Recognition of a bacterial ferredoxin by a designed nanobody

The target is a ferredoxin from Pseudomonadota. Its site is almost entirely helical and mixes charged side chains with nonpolar ones.

Target sequence: MSIHKMIALHPDVGEDFNETLATAARHAMFCAEMCTSCGDACVAEAMDMAQCIRSCLDCADVCAATGRLAIRRTGQNIETLRLMLESCARVCELCAEECARHEHEHCRLCAEMCRECAADCRRAIPTVQ

Starting nanobody: QWQLVESGGGLVQAGGSLRLSCTASGRNFRVRSMGWYRQTAGNEREWVAYISFTGSTEYADSVKGRFTISRDNAKNTVYLQMNSLKPEDTAVYYCAADVGDLGGSYDEDDWDSWGQGTPVTVSS

Folding the sequences together gives this model.
Amino acid sequence: MSIHKMIALHPDVGEDFNETLATAARHAMFCAEMCTSCGDACVAEAMDMAQCIRSCLDCADVCAATGRLAIRRTGQNIETLRLMLESCARVCELCAEECARHEHEHCRLCAEMCRECAADCRRAIPTVQ
Amino acid sequence: QWQLVESGGGLVQAGGSLRLSCTASGRNFRVRSMGWYRQTAGNEREWVAYISFTGSTEYADSVKGRFTISRDNAKNTVYLQMNSLKPEDTAVYYCAADVGDLGGSYDEDDWDSWGQGTPVTVSS
């Protein structure tokens, strides 16, 4: 069951439910989960991973907030939504850069997801009007 | 940037086997779940098989026991091994991809990318 189906059922959503934004919302929520898990995995590593932990937790928080904002359809909050999408894209890029410094598989997977989320957020920005 | 290309389709006799491949170009294959669909003329695409980004699999009832989906993350490729083929399996086969786990809903609208299709003909 996908969030796209839930959004399509929203009373304020007509025939143009903005699929690009819905995709960005879904991927941001998944990115938040991935970054949360990666940050926790970094805590469990025997070596000092402090910067990666910080970057993952920061990215998880921003992605979760962005995802929640991006699934709402009641009313208009265009400025807030565009600002969060821009911020989320940049934070995901920074997190991907930090995670890519490490050879742990969970860091590489997290970096890949962050790059995807950043791209999704950037694709969604022009659709928010 | 991200592209899916199917290959391996062709003509095969009933009872035969065929292996389809779907190779992704671009990035982020490891975070994507993959699916196979098929379509006959004048009909909607029909879901066939699913493999999650973590390797969990699921099949349509019409192909269970005959088809096997698998993935090779090092080659950015998903496979569909089709055994005991029937004329009813004749279709254009498409691969599809989306980020994360799709949670058991395989509606055509749930996927963010599609390949171009590879035709399969099963002769009697």

All structures and binding effects described here are computed, not measured. Residues are numbered sequentially along each chain, without an antibody numbering scheme. Each mutant is made from, and compared with, the parent sequence, meaning the best design so far.

Arg30→His/Val99→Leu alters two of the nanobody's binding loops. In CDR1, Arg30 forms a salt bridge with target Glu105 and lies against target Glu112; in CDR3, Val99 contacts target His27, Phe30, Met113 and Glu116. The pair is predicted to weaken binding and is dropped. The mutant cannot be placed reliably on the target, and neither mutation can be blamed alone.

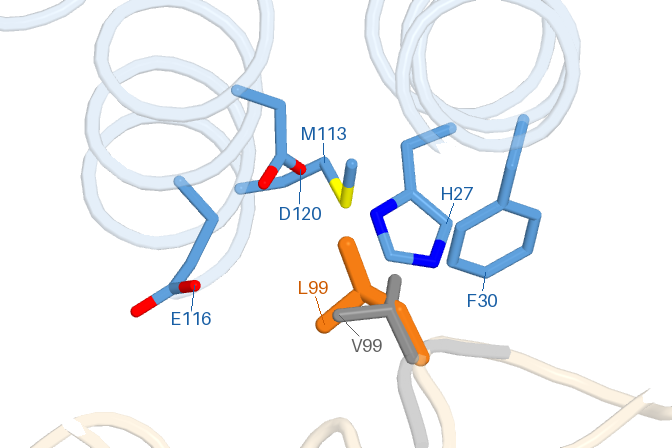
Val99→Leu near target His27, Phe30 and Met113, with the old side chain gray, the new one orange and target residues blue. Dashes in these pictures mark polar contacts in a single prediction; the discussion ignores those that don't recur across predictions.

Arg32→Gly/Asp98→Leu removes two charges. Arg32 in CDR1 pairs with target Glu116, while Asp98 in CDR3 pairs with target Arg26 and hydrogen-bonds to target His27. Predicted binding strengthens, and this mutant becomes the parent sequence. Gly32 makes no steady contact and Leu98 only grazes Arg26. Elsewhere, binder Arg27 gains a salt bridge to target Asp120, and binder Ser105 and Asp112 gain hydrogen bonds to the target's Met1 backbone and His27, respectively. Binder Asn28 loses a hydrogen bond and Val99 leaves target Phe30. The loops may settle better overall, though the mutations' shares are unknown.

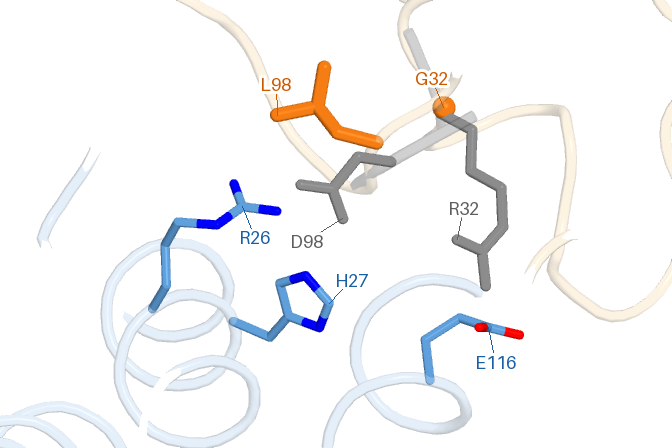
Arg32→Gly/Asp98→Leu with target Arg26, His27 and Glu116.

Asp110→Ile replaces a CDR3 residue that hydrogen-bonds to the backbone of target Ser2. Predicted binding is essentially unchanged, so the parent stays. Isoleucine rests against Ser2, while binder Asp101 and Asp109 gain contacts with target Phe30 and Lys5, perhaps offsetting the lost bond.

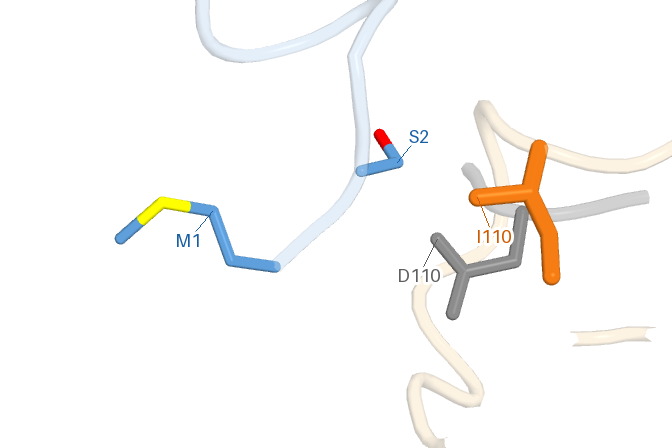
Asp110→Ile beside target Met1 and Ser2.

Arg30→Tyr changes an arginine that now forms salt bridges with target Glu105 and Glu112. It is predicted to weaken binding. Tyrosine hydrogen-bonds to Glu105 and lies along target Arg108, Leu109 and Glu112, but a neutral ring apparently cannot replace a positive charge between acids.

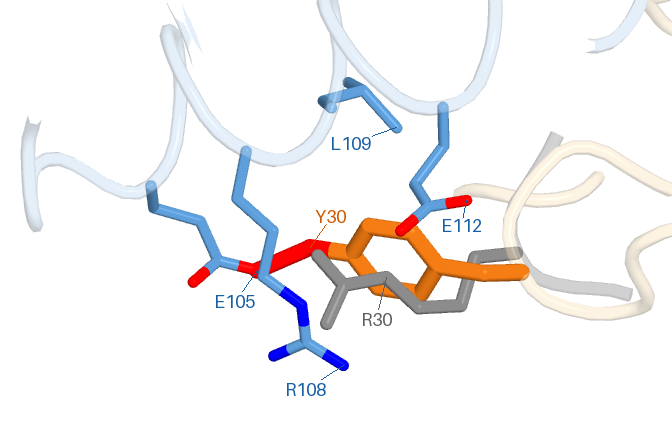
Arg30→Tyr among target Glu105, Arg108, Leu109 and Glu112.

In CDR2, Phe53→Met exchanges the ring that covers target Phe30, Met34 and Leu109. The predicted effect is negligible, and phenylalanine is retained. Methionine still reaches Phe30 and Leu109, suggesting that a flexible nonpolar chain can also serve this patch.

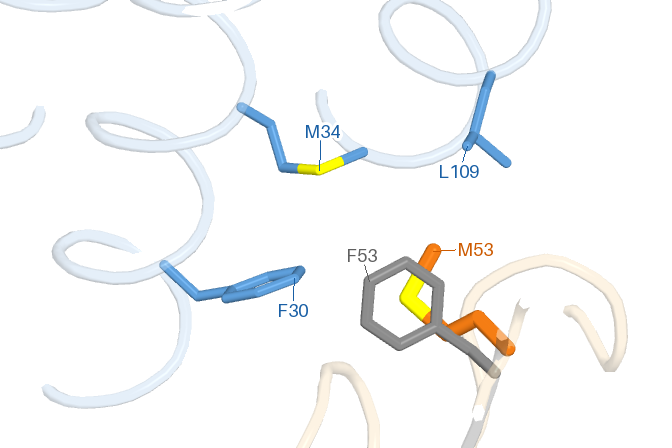
Phe53→Met with target Phe30, Met34 and Leu109.

In Asn28→Asp/Asp110→Glu, the original CDR1 asparagine touches target Glu112 and Glu116, bonding to the latter through its backbone, while Asp110 bonds to target Ser2. Computed binding stays level, and neither mutation is kept. These contacts persist, and Glu110 also reaches target Met1. Asp28 brings negative charge near both target glutamates, so small gains and costs may cancel.

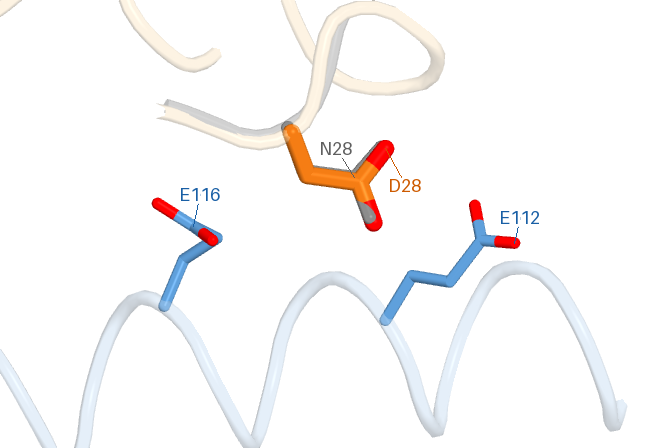
Asn28→Asp beside target Glu112 and Glu116.

Val99→Ala trims a residue that sits against target His27 and Met113 and hydrogen-bonds through its backbone to target Arg26. Binding is predicted to weaken greatly. No dependable complex emerges, but lost nonpolar contact is a plausible cause.

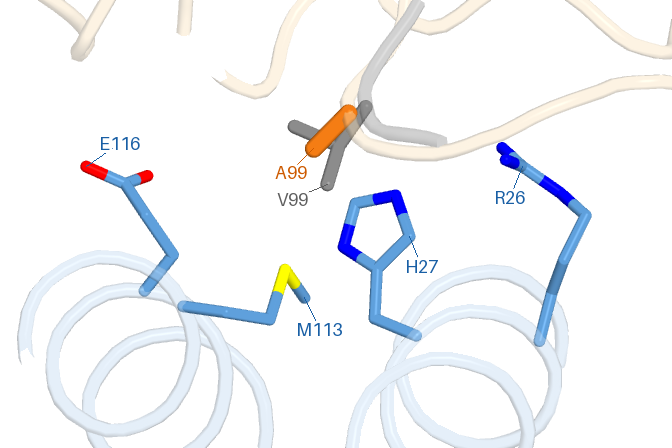
Val99→Ala near target Arg26, His27 and Met113.

Asn28→Tyr/Leu98→Gln enlarges the residue beside target Glu112 and Glu116 and puts a polar group where leucine brushes target Arg26. A large loss of binding is predicted. Without a trustworthy model of the complex, the cause cannot be traced to either position.

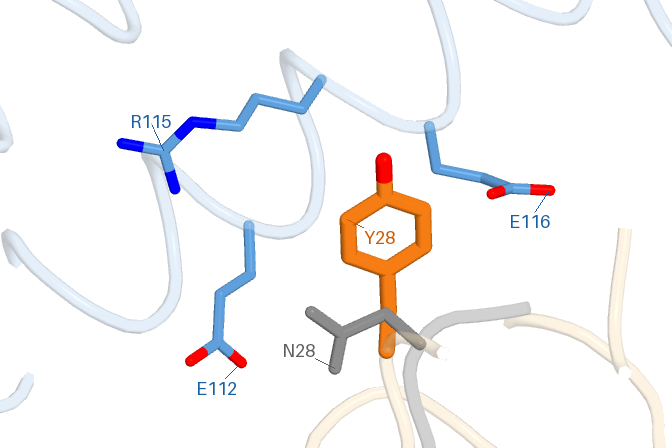
Asn28→Tyr with target Glu112, Arg115 and Glu116.

Phe53→Tyr/Gly100→Val adds a hydroxyl to the ring over target Phe30, Met34 and Leu109, and a side chain to a CDR3 glycine that skims target Arg26 and Phe30. Together they are predicted to weaken binding sharply. The bound arrangement is uncertain, and this mutant alone cannot separate their effects.

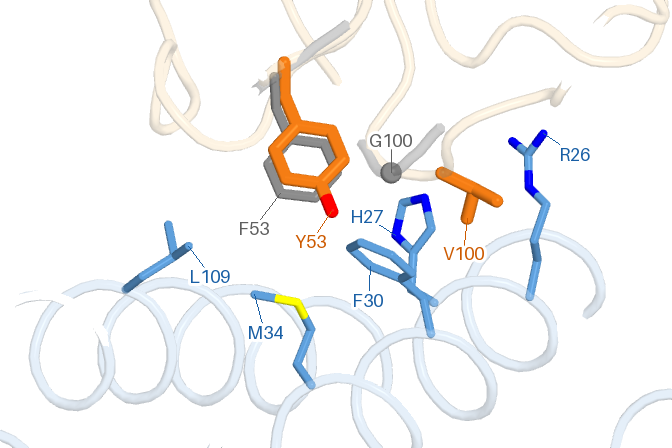
Phe53→Tyr/Gly100→Val near target Arg26, Phe30, Met34 and Leu109.

Val99→Gly deletes the side chain that meets target His27 and Met113. Predicted binding falls steeply, with no well-defined complex. As with alanine, the valine's bulk is probably missed, and glycine may also loosen the loop.

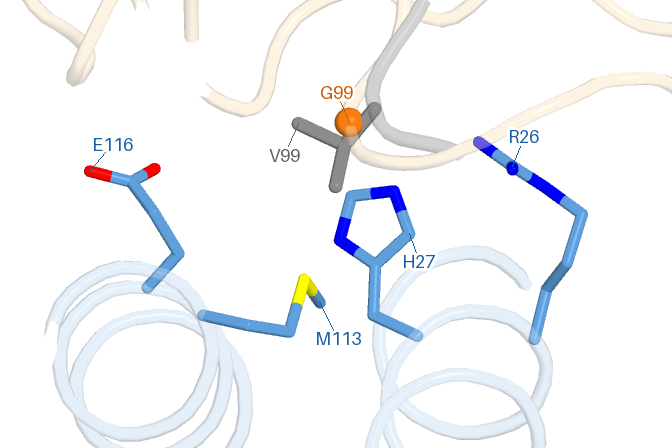
Val99→Gly near target Arg26, His27 and Met113.

Phe53→Tyr/Ser105→Gly combines the same change over the nonpolar patch with removal of a CDR3 serine bonded to the backbone of target Met1. The mutant is predicted to bind about as well as the parent, which stays. Tyr53 retains target Phe30 and Met34, and Gly105 bonds to Met1 backbone to backbone. Tolerance of tyrosine here points to Gly100→Val as the likelier cause of the earlier loss.

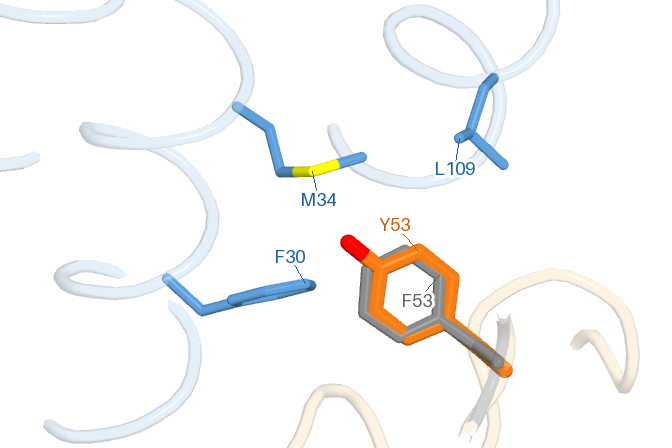
Phe53→Tyr with target Phe30, Met34 and Leu109.

Arg27→Lys alters a CDR1 residue that pairs with target Glu116 and Asp120, close to the like-charged target Arg123. Little changes in predicted binding, and arginine remains. Lysine makes both salt bridges, so the charge seems to matter more than the group carrying it.

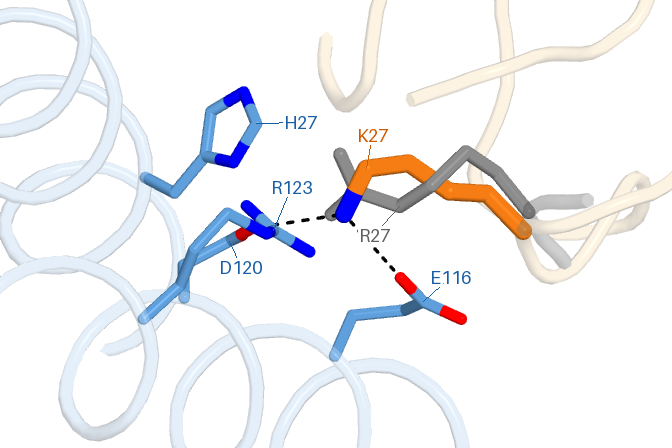
Arg27→Lys among target Glu116, Asp120 and Arg123.

Gly100→Ile puts a branched side chain where glycine lightly touches target Arg26 and Phe30. This is predicted to weaken binding severely. The mutant has no reliable placement; the loop may lack room here or need a backbone shape that favors glycine.

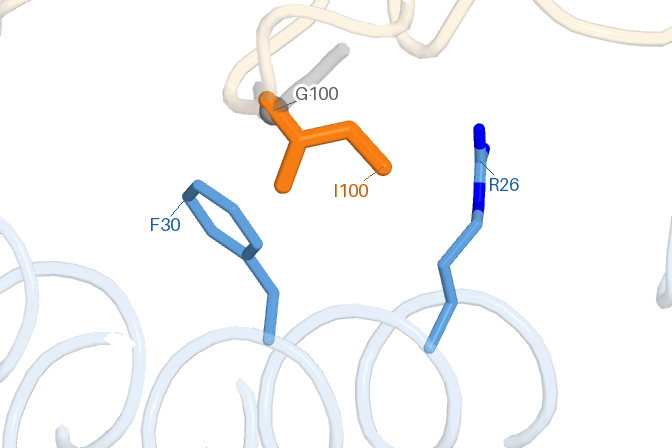
Gly100→Ile beside target Arg26 and Phe30.

Leu98→Ala shortens a side chain in marginal contact with target Arg26. The mutation is predicted to strengthen binding and enters the parent sequence. Alanine's contact is equally faint, while binder Asp101 gains target Phe30 and binder Asp110 loses its bond to the target Ser2 backbone. These contacts do not clearly explain the gain; a smaller residue may let CDR3 settle more easily.

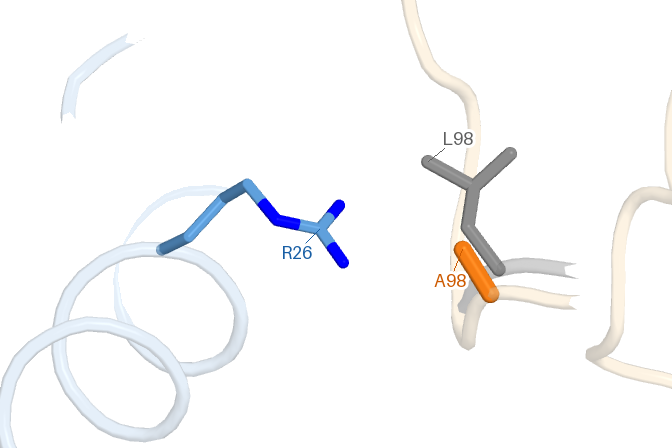
Leu98→Ala beside target Arg26.

Asp110→Pro/Asp112→Gly removes two CDR3 acids. In the current parent, Asp110 hydrogen-bonds to target Ser2 and, through its backbone, to target Arg26; Asp112 forms a salt bridge with Arg26 and a hydrogen bond with target His27. Much weaker binding is predicted, and the docking is unresolved. Lost polar contacts or an altered backbone could be responsible.

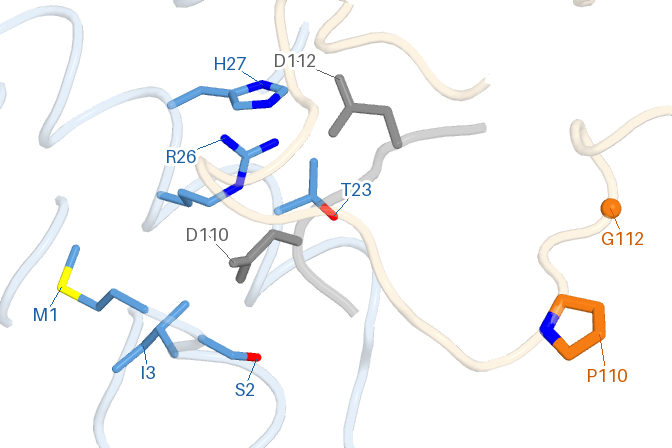
Asp110→Pro/Asp112→Gly laid onto the parent's pose, near target Ser2, Arg26 and His27.

Asp112→Glu lengthens the binder acid that engages target Arg26 and His27. Stronger binding is predicted, and the mutation is carried forward. Glutamate keeps both interactions, while binder Val99 regains target Phe30 and binder Asp101 leaves it. The extra methylene may preserve the polar contacts while letting the valine seat better.

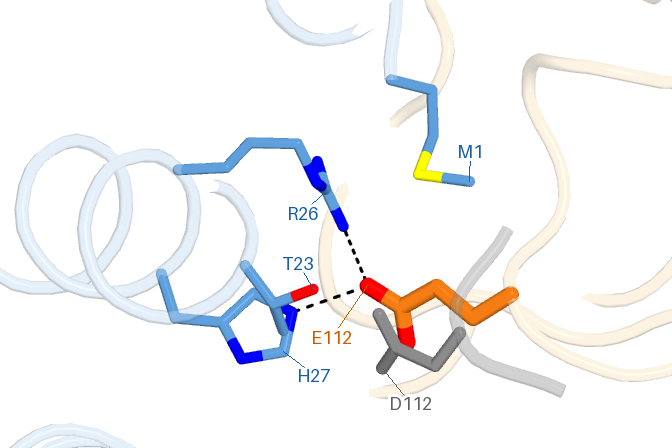
Asp112→Glu with target Thr23, Arg26 and His27.

Gly100→Ala/Asp109→Leu changes the glycine at the edge of target Phe30 and a CDR3 aspartate resting on target Lys5. Predicted binding weakens greatly. Ala100 now lies against Phe30, Leu109 scarcely reaches target His4 and Lys5, and binder Val99 and Phe53 lose target Phe30 and Met34, respectively. Even a methyl may displace neighbors, although removing an acid near lysine could also contribute.

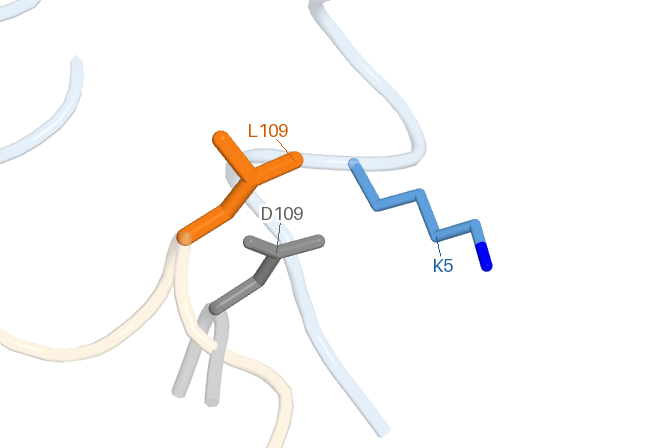
Asp109→Leu beside target Lys5.

Gly100→Phe places an aromatic ring at that same glancing contact with target Phe30. It is predicted to weaken binding by a wide margin. The ring meets target His27, Phe30, Met113 and Glu116, but CDR1 contacts shift, binder Asn28 loses its backbone bond to Glu116, and binder Phe53 trades target Met34 for Met113. The added bulk probably disturbs the surrounding fit.

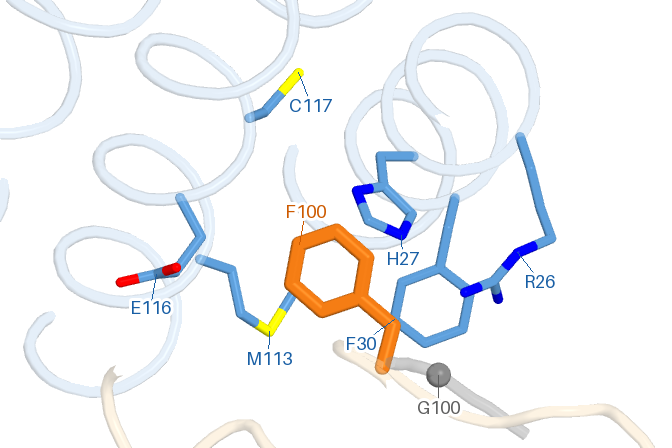
Gly100→Phe among target His27, Phe30, Met113 and Glu116.

The best design of the series carries Arg32→Gly/Asp98→Ala/Asp112→Glu. It is predicted to bind far more strongly than the starting nanobody, and its interface is modelled with confidence.

Final nanobody: QWQLVESGGGLVQAGGSLRLSCTASGRNFRVGSMGWYRQTAGNEREWVAYISFTGSTEYADSVKGRFTISRDNAKNTVYLQMNSLKPEDTAVYYCAAAVGDLGGSYDEDDWESWGQGTPVTVSS

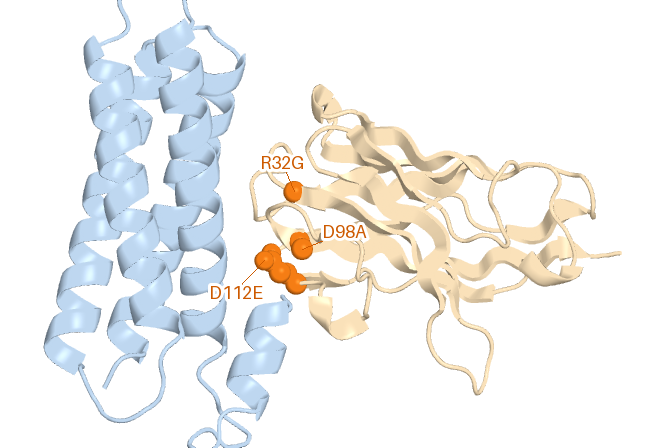
The final complex, with the target pale blue, the binder pale orange and side chains that differ from the start as orange spheres.

The predictions favor a nonpolar center flanked by complementary charges. At the center, binder Val99 fits target His27, Phe30 and Met113, while position 53 covers the adjoining patch about equally well with Phe, Met or, in a double mutant, Tyr. On one flank, Arg30 and either Arg or Lys at 27 meet the target's acids. On the other, an acid at binder position 112, preferably glutamate, engages target Arg26 and His27, and binder Asp107 pairs with target Lys5. Binder position 110 is more permissive.

The predictions also favor small residues around the central valine, with alanine at 98 and glycine at 100. They argue against shrinking Val99, removing the charge at binder position 30, adding bulk at 100, or placing proline and glycine together at 110 and 112. On this surface, a side chain that touches more of the target does not necessarily improve predicted binding.